The target is the Celp0028 effector-like protein from Hymenoscyphus.

Target sequence: MYLAPFIGFALASTCATVSASALIPRALSVDEMLAFVDGEIQVVNKAAYLTETDNLMPPPNFTHSLHNRDTFDSSLVKRDCKRKQDIIVSTNIQRFLGDDVPMSTAIKADSTDVTIAVTDGYEIGNSITTSTTGSLNFFSEMLGISFGVEKGRTWTSSYSTAYTFTVPKGKYGVVVSNLWTNRHEGYKMTGCVGEVGEKISYSSDSYESGEYSKLSWPKGTISICISEEYPVKKCRGDGFVDS

Starting minibinder sequence: NKARDRIIEILFLLYLYIVEVLEDDDDDKDEDKEIEKLIQELRNKLKKYFKDDEKKKEAIKLLKELYKIYKSNPDDDESYDKAQKIFLKLIKLL

Modelled complex:
Amino acid sequence: MYLAPFIGFALASTCATVSASALIPRALSVDEMLAFVDGEIQVVNKAAYLTETDNLMPPPNFTHSLHNRDTFDSSLVKRDCKRKQDIIVSTNIQRFLGDDVPMSTAIKADSTDVTIAVTDGYEIGNSITTSTTGSLNFFSEMLGISFGVEKGRTWTSSYSTAYTFTVPKGKYGVVVSNLWTNRHEGYKMTGCVGEVGEKISYSSDSYESGEYSKLSWPKGTISICISEEYPVKKCRGDGFVDS
Amino acid sequence: NKARDRIIEILFLLYLYIVEVLEDDDDDKDEDKEIEKLIQELRNKLKKYFKDDEKKKEAIKLLKELYKIYKSNPDDDESYDKAQKIFLKLIKLL
């Protein structure tokens, strides 16, 4: 009556003896991080993951310097300007794993190792940087239309013990995240027939949502950053973790 | 990239003229000649710029669509939106 061409499924059913023990969450070590692998959160080796990720998608090597670009001649034929035109130009599009952002306060482990978790109230959001603040609404709108960047999207961390992180005895530690960042760089071109045109530079960082068990946060990594001293120096990036 | 920047500037200049012609409906044969020169220059630059035959074909197709809007000289908001979308698609290819 029923099609059963693969007795291997019945054998897979006999292999379905599930362990009675549930997976017990453990604290991640200093050498471990949470990362998305094949769309699923997994505990990975930190050094191996970062090395491979940075080889495939290197982070940018320079700081952004935003200034009005130049002018350009739009006066090929004499005409009275009736309507200025604004358009967005993207000159560079990158995807990379970002620098440390805090997800906890820093703590010091004294006489024993301690564990800490992600805490409430750390924010991250899609951002636009430009020298001309009057253009922010234009960039927000046009990045949405042209590239699907969600206008004004933010995330706020919430307390979660689904994963905890180990601070070794005698060290400072802070939970950090490294976010998969989509960076658009370019300019707004403003012009009208018969007038000198203008370019206004911008940079935009945007993120994609991920689920870390019950935590809604941008896709990336979560791990512990350890320091001998306070304030905690970023493990990835320049400066200190603002915890 | 100087070549890319120059192509974008020429394309924007062409777009500005097309939008102004659509808005003003002021037909000038000297302007028509200049616009034809810009279109031919831009076509040649796009062919030289793209190594990928599929991107090259798409860019030329989009430029032809933009030229059709100019030649038909329609007086409606849909044509302005279409011209802008074509221009932005061309920018995205570059």

Every structure and binding outcome described here is a computational prediction, not a measurement.

## Candidate 1

With D26E, P74E and L88Q, predicted affinity is about unchanged, so the starting design remains the parent sequence. The binder's loop loses the backbone hydrogen bond from position 26 to target Arg79. In helix 4, Gln88 packs against target Ile87, where leucine makes no steady contact. Binder loop position 74 stays off the interface.

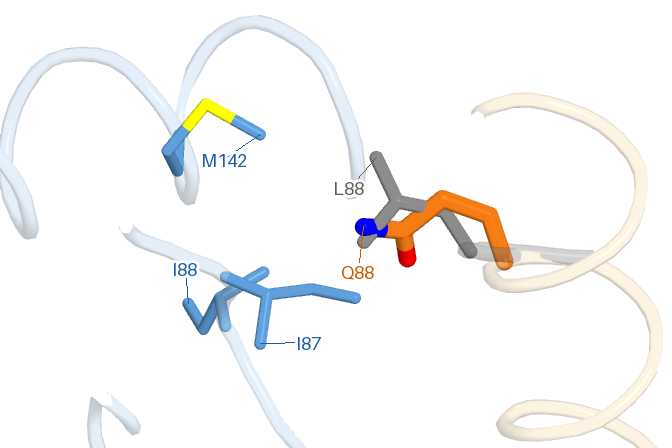
L88Q beside target Ile87, Ile88 and Met142, with the old side chain gray, the new one orange and target residues blue. Throughout, dashed lines are the polar contacts of just the one model drawn; a bond that most other predictions lack is treated as absent in the text.

## Candidate 2

Predicted affinity decreases with L16S and D26N, and both are dropped. In binder helix 1, Leu16 rests on target Gln85, Gly191 and Cys192, whereas serine only grazes the surface. Glycine leaves backbone exposed for a bulky side chain to cover, so lost packing is a likely cause. Asn26 also loses the bond to target Arg79, though candidate 1 tolerates that loss.

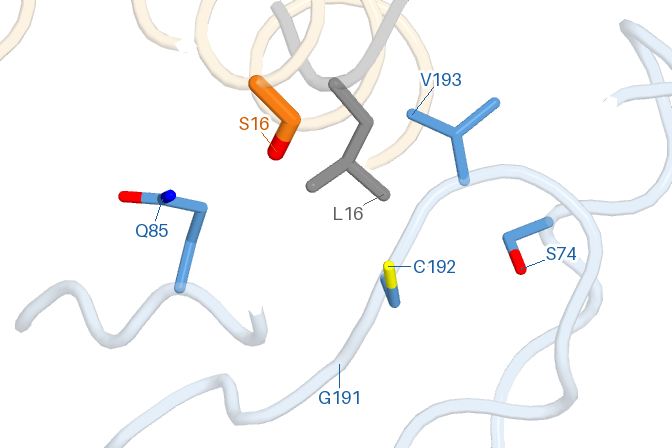
L16S near target Gln85, Gly191, Cys192 and Val193.

## Candidate 3

E9L and L16E decrease predicted affinity sharply and are discarded. No reliable bound pose emerges, so only the old contacts offer clues. Leucine cannot keep the salt bridge from binder Glu9 to target Lys199, and Glu16 would put a charge where leucine covers target Gly191 and Cys192. Either helix 1 edit could be responsible.

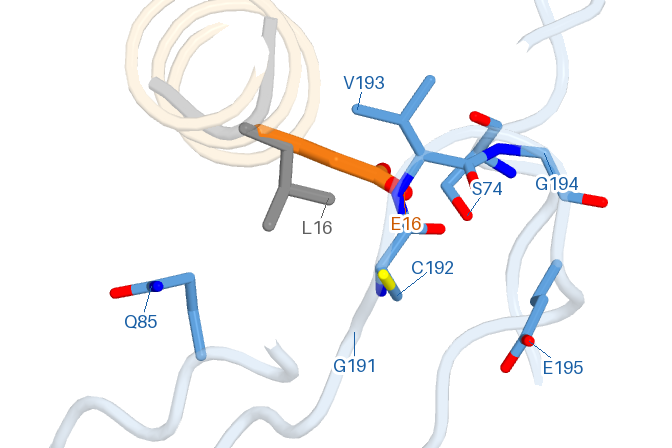
L16E laid onto the earlier design's pose, near target Gln85, Gly191, Cys192 and Glu195.

## Candidate 4

I8V, E31D and L88Q leave predicted affinity about level, and the parent sequence stays. Both shortened side chains keep their main roles: Val8 still touches target Val89 and Met189, and Asp31 in helix 2 still pairs with target Arg79, though it no longer reaches Val77. Binder Gln88 makes only glancing contacts.

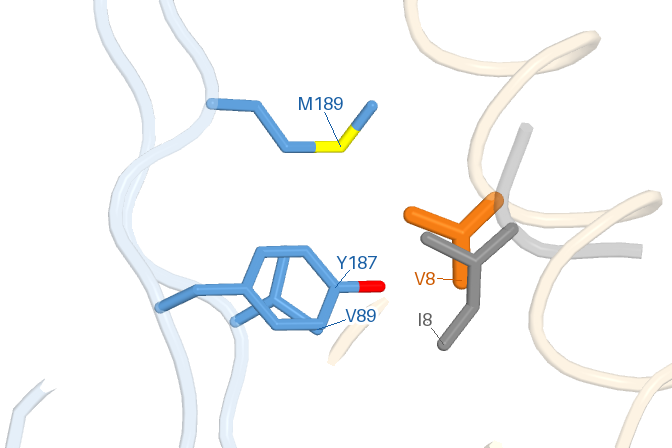
I8V beside target Val89, Tyr187 and Met189.

## Candidate 5

After E31Y, F87V and K92F, predicted affinity holds steady, and none is kept. Tyr31 replaces the salt bridge to target Arg79 with a hydrogen bond while preserving the packing there. In helix 4, the smaller Val87 scarcely reaches target Ile87, and Phe92 finds target Phe147. These gains and losses may offset each other.

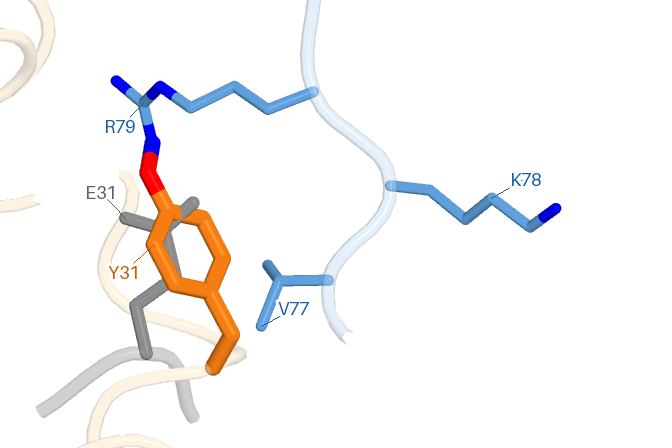
E31Y beside target Val77, Lys78 and Arg79.

## Candidate 6

Y17R and E31M make little difference to predicted affinity and are not retained. Binder Tyr17 hydrogen-bonds to the backbone of target Leu76 and Val77; arginine gives this up and brings a like charge close to target Arg79. Met31, however, spreads across target Leu76, Val77, Arg79 and Val193, perhaps compensating by covering the nonpolar patch that tyrosine vacates.

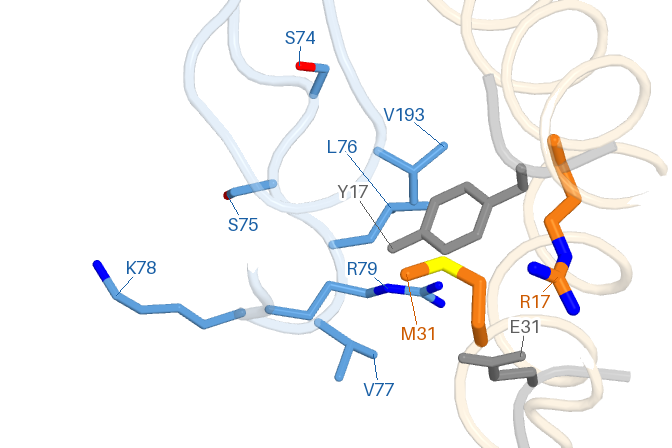
E31M and Y17R near target Leu76, Val77, Arg79 and Val193.

## Candidate 7

Predicted affinity stays about the same with R4L and Y17H, leaving the parent sequence in place. Near the start of helix 1, Leu4 cannot make arginine's hydrogen bond to the backbone of target Ser90. His17 keeps a ring against target Leu76 and Val193 without tyrosine's hydrogen bonds. None of these bonds appears essential.

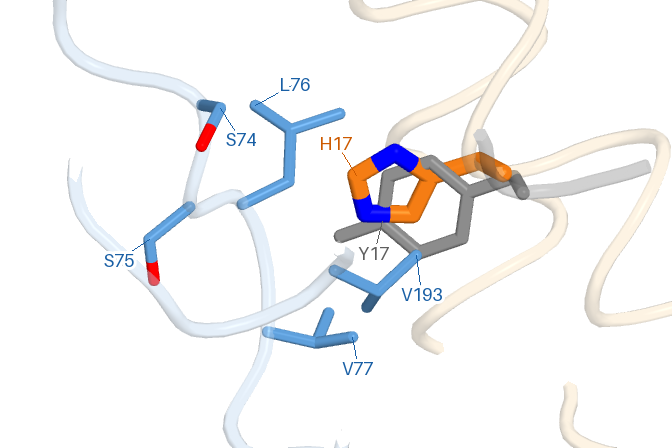
Y17H beside target Leu76, Val77 and Val193.

## Candidate 8

R4Y and D5P decrease predicted affinity and are set aside. Tyr4 trades the bond to target Ser90 for packing on Val89, and Pro5 removes a salt bridge to target Arg69. Candidate 7 tolerates losing the Ser90 bond, so the missing charge pair or proline's effect on helix 1 seems likelier to matter, though neither edit is isolated. Binder Leu13 and Tyr17 also lose their packing on target Leu76.

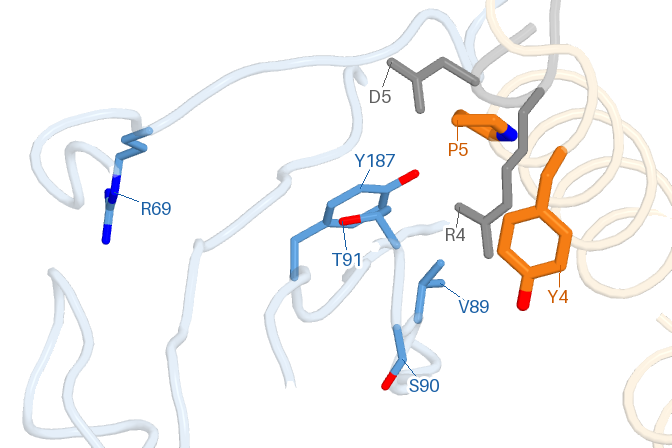
R4Y and D5P near target Arg69, Val89, Ser90 and Tyr187.

## Candidate 9

F12L, D26G and E34D bring a large decrease in predicted affinity, and none is carried forward. The binder cannot be placed with confidence. In the parent sequence, Phe12 lies across target Phe72, Gln85, Ile87, Met189, Thr190 and Gly191, a broad strand surface suited to a flat ring. Leucine probably covers it poorly, although a more flexible loop at Gly26 or Asp34's shorter reach toward target Val77 may contribute.

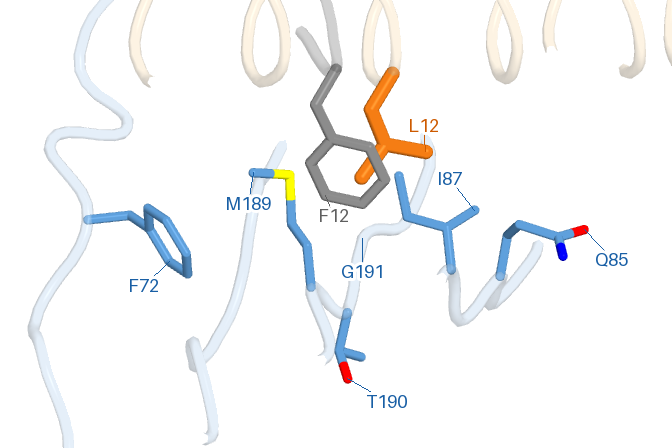
F12L among target Phe72, Gln85, Ile87, Met189, Thr190 and Gly191.

## Candidate 10

With E34M and P74E, predicted affinity is essentially unchanged, and neither is adopted. Position 34 in helix 2 shifts its packing from target Val77 to Leu76, exchanging one nonpolar neighbor for another. Binder Glu74 again makes no lasting contact. Binder Glu20 and Asp28 gain salt bridges to target Arg79 while other nearby contacts are lost.

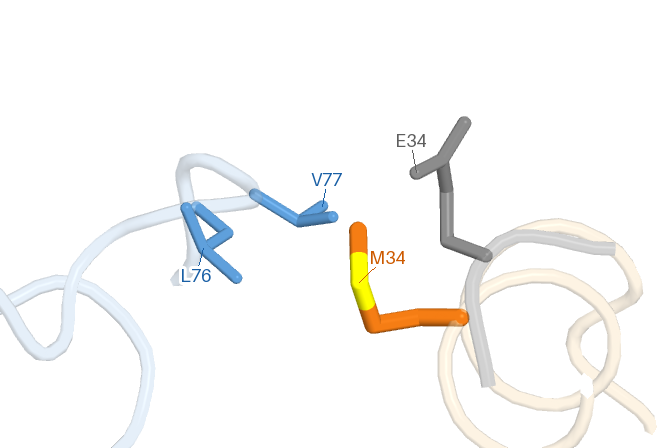
E34M beside target Leu76 and Val77.

## Candidate 11

With F87V and L88Q, predicted affinity increases, and this candidate becomes the parent sequence. Val87 keeps contact with target Ile87. Gln88 packs against target Ile87 and Met142, and its amide hydrogen-bonds to the backbone of target Ile88, which a leucine side chain cannot do. Nearby, binder Gln84 gains a bond to the backbone of target Asp86.

Each edit has appeared in other combinations without benefit, which suggests that they cooperate. The smaller valine may let helix 4 settle where both glutamines reach the target strand.

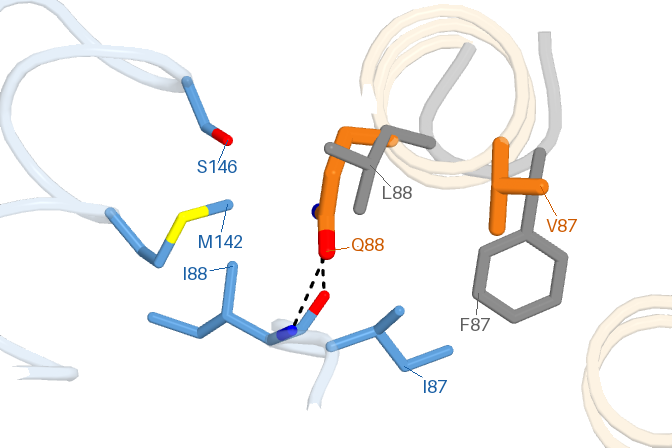
L88Q and F87V beside target Ile87, Ile88, Met142 and Ser146.

## Candidate 12

L13F, D77E and I91V increase predicted affinity, and all three enter the parent sequence. In helix 1, Phe13 lies against target Phe72, Asp73 and Ser74, where leucine touches Ser74 and Leu76. In helix 4, the longer Glu77 forms a salt bridge with target Arg83, which aspartate hardly reaches. Val91 keeps target Val89 but gives up Ile87. The ring and the charge pair are both plausible contributors, but their effects are not separated.

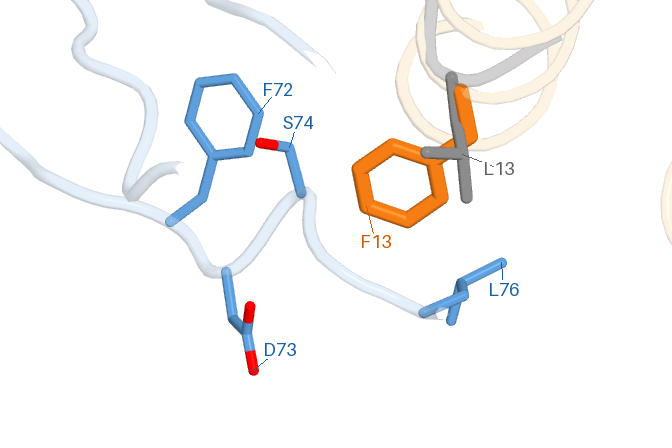
L13F beside target Phe72, Asp73, Ser74 and Leu76.

## Candidate 13

Y15H and Q88V cause a steep decrease in predicted affinity and are rejected. The model finds no dependable pose. In the parent sequence, Tyr15 hydrogen-bonds to target Gln85 and packs on target Ile87, and histidine may be too short to do both. Valine cannot make Gln88's side-chain bond to the backbone of target Ile88. Both edits affect the same strand, so either could explain the result.

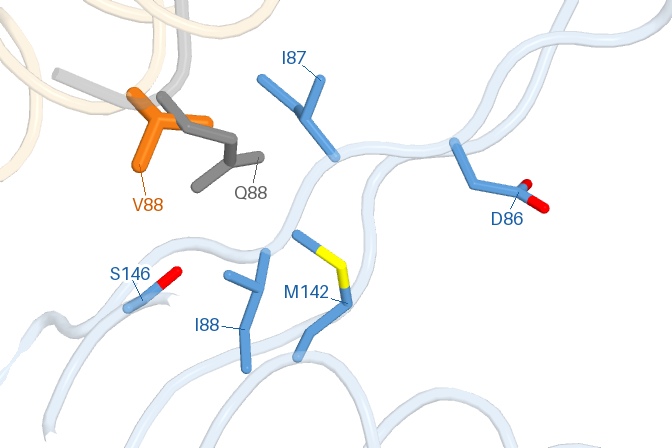
Q88V near target Ile87, Ile88, Met142 and Ser146.

## Candidate 14

Predicted affinity hardly moves with F13E, D24E and D26E, so the parent sequence stands. Glu13 exchanges the ring's contacts for target Leu76, suggesting that this position need not be aromatic. Glu24 preserves the salt bridge to target Arg79, and Glu26 remains unengaged. Target Arg83 loses its pairing with binder Glu23 and its packing with Tyr80, but keeps Glu77.

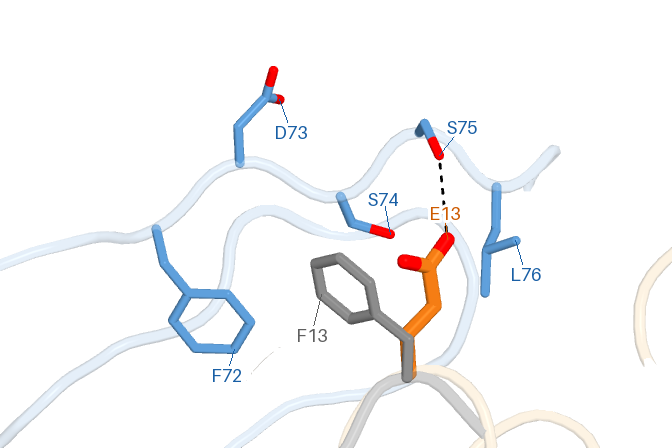
F13E beside target Phe72, Asp73, Ser74 and Leu76.

## Candidate 15

With E9A and E23D, predicted affinity decreases greatly, and both are dropped. Binder Glu9 only skims the target in the parent sequence, as does alanine. The shorter Asp23 loses the salt bridge to target Arg83 and most contact with Lys82. Binder Glu77 and Tyr80 lose their hold on Arg83 too. Unlike in candidate 14, that arginine loses both acidic partners, which may explain the decrease, although E9A cannot be excluded.

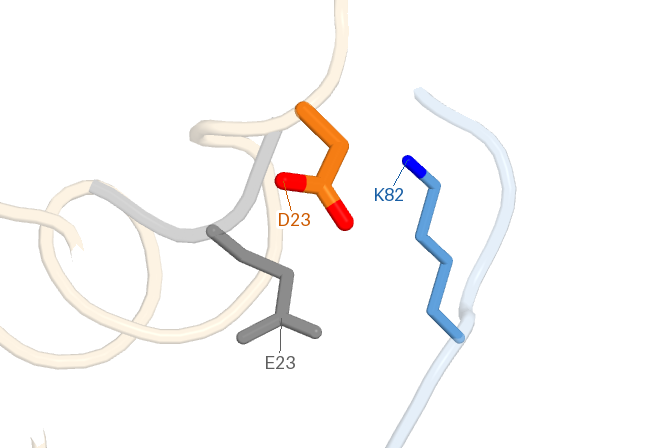
E23D beside target Lys82, with the old binder laid onto the new pose.

## Candidate 16

F13M and Y80D leave predicted affinity about where it is and are not kept. Met13 only brushes target Phe72 and Asp73, again suggesting that the ring is dispensable. In helix 4, Asp80 replaces tyrosine's packing on target Arg83 with a salt bridge, while Glu77 loses its own. One acid apparently stands in for another.

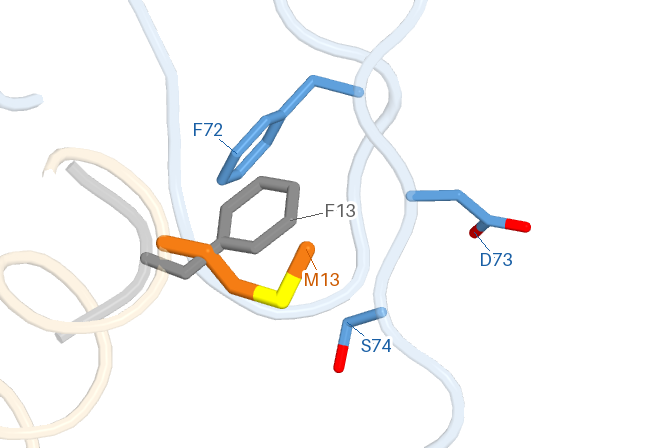
F13M beside target Phe72, Asp73 and Ser74.

## Candidate 17

E34M and Y80F produce no clear change in predicted affinity, and the parent sequence is retained. Neither residue at binder position 34 steadily contacts the target. Phe80 rests against target Arg83 as tyrosine does, so the hydroxyl seems unnecessary.

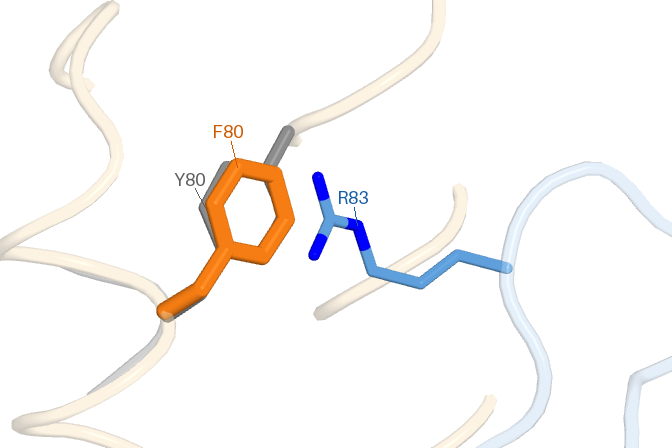
Y80F beside target Arg83.

## Final design

Candidate 12 is the best overall. It carries L13F, D77E, F87V, L88Q and I91V, with a confidently modelled interface and a large increase in predicted affinity over the start.

Final sequence: NKARDRIIEILFFLYLYIVEVLEDDDDDKDEDKEIEKLIQELRNKLKKYFKDDEKKKEAIKLLKELYKIYKSNPDDEESYDKAQKIVQKLVKLL

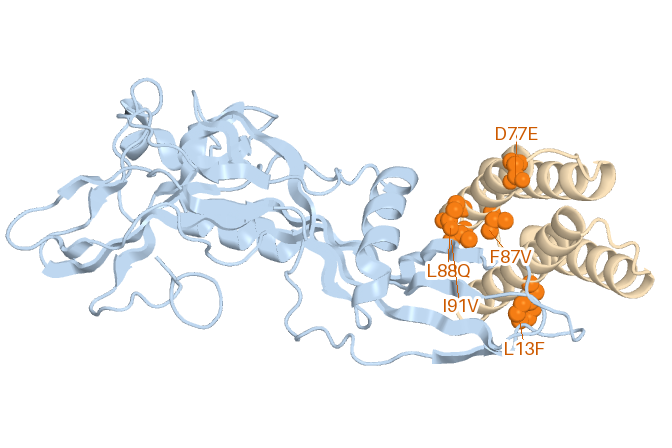
The whole final complex, with the target pale blue, the binder pale orange and side chains that differ from the start shown as orange spheres.

## What the predictions favor

Every candidate combines edits, so preferences at single positions are inferences. On binder helix 1, the predictions favor large side chains over the target's strands: an aromatic Phe12 between target Phe72, Ile87 and Met189, a nonpolar Leu16 over target Gly191, and Tyr15 bonded to target Gln85. On helix 4, they favor a small Val87 together with Gln88, with Gln84 and Gln88 hydrogen-bonding to the target backbone.

Around this core, the target's basic loop suits acidic partners. Binder Glu20, Asp24 and Glu31 pair with target Arg79, where some variation is tolerated. Binder Glu23 and Glu77 pair with target Arg83, which aspartate fails to do from either position. Binder positions 13, 17, 31 and 80 accept varied chemistry.

The predictions argue against shrinking binder Phe12, making position 16 small or charged, replacing Tyr15 and Gln88 together, or leaving target Arg83 without an acidic partner. Proline at binder position 5 and removal of Glu9 also warrant caution, since they appear only in candidates with decreased predicted affinity.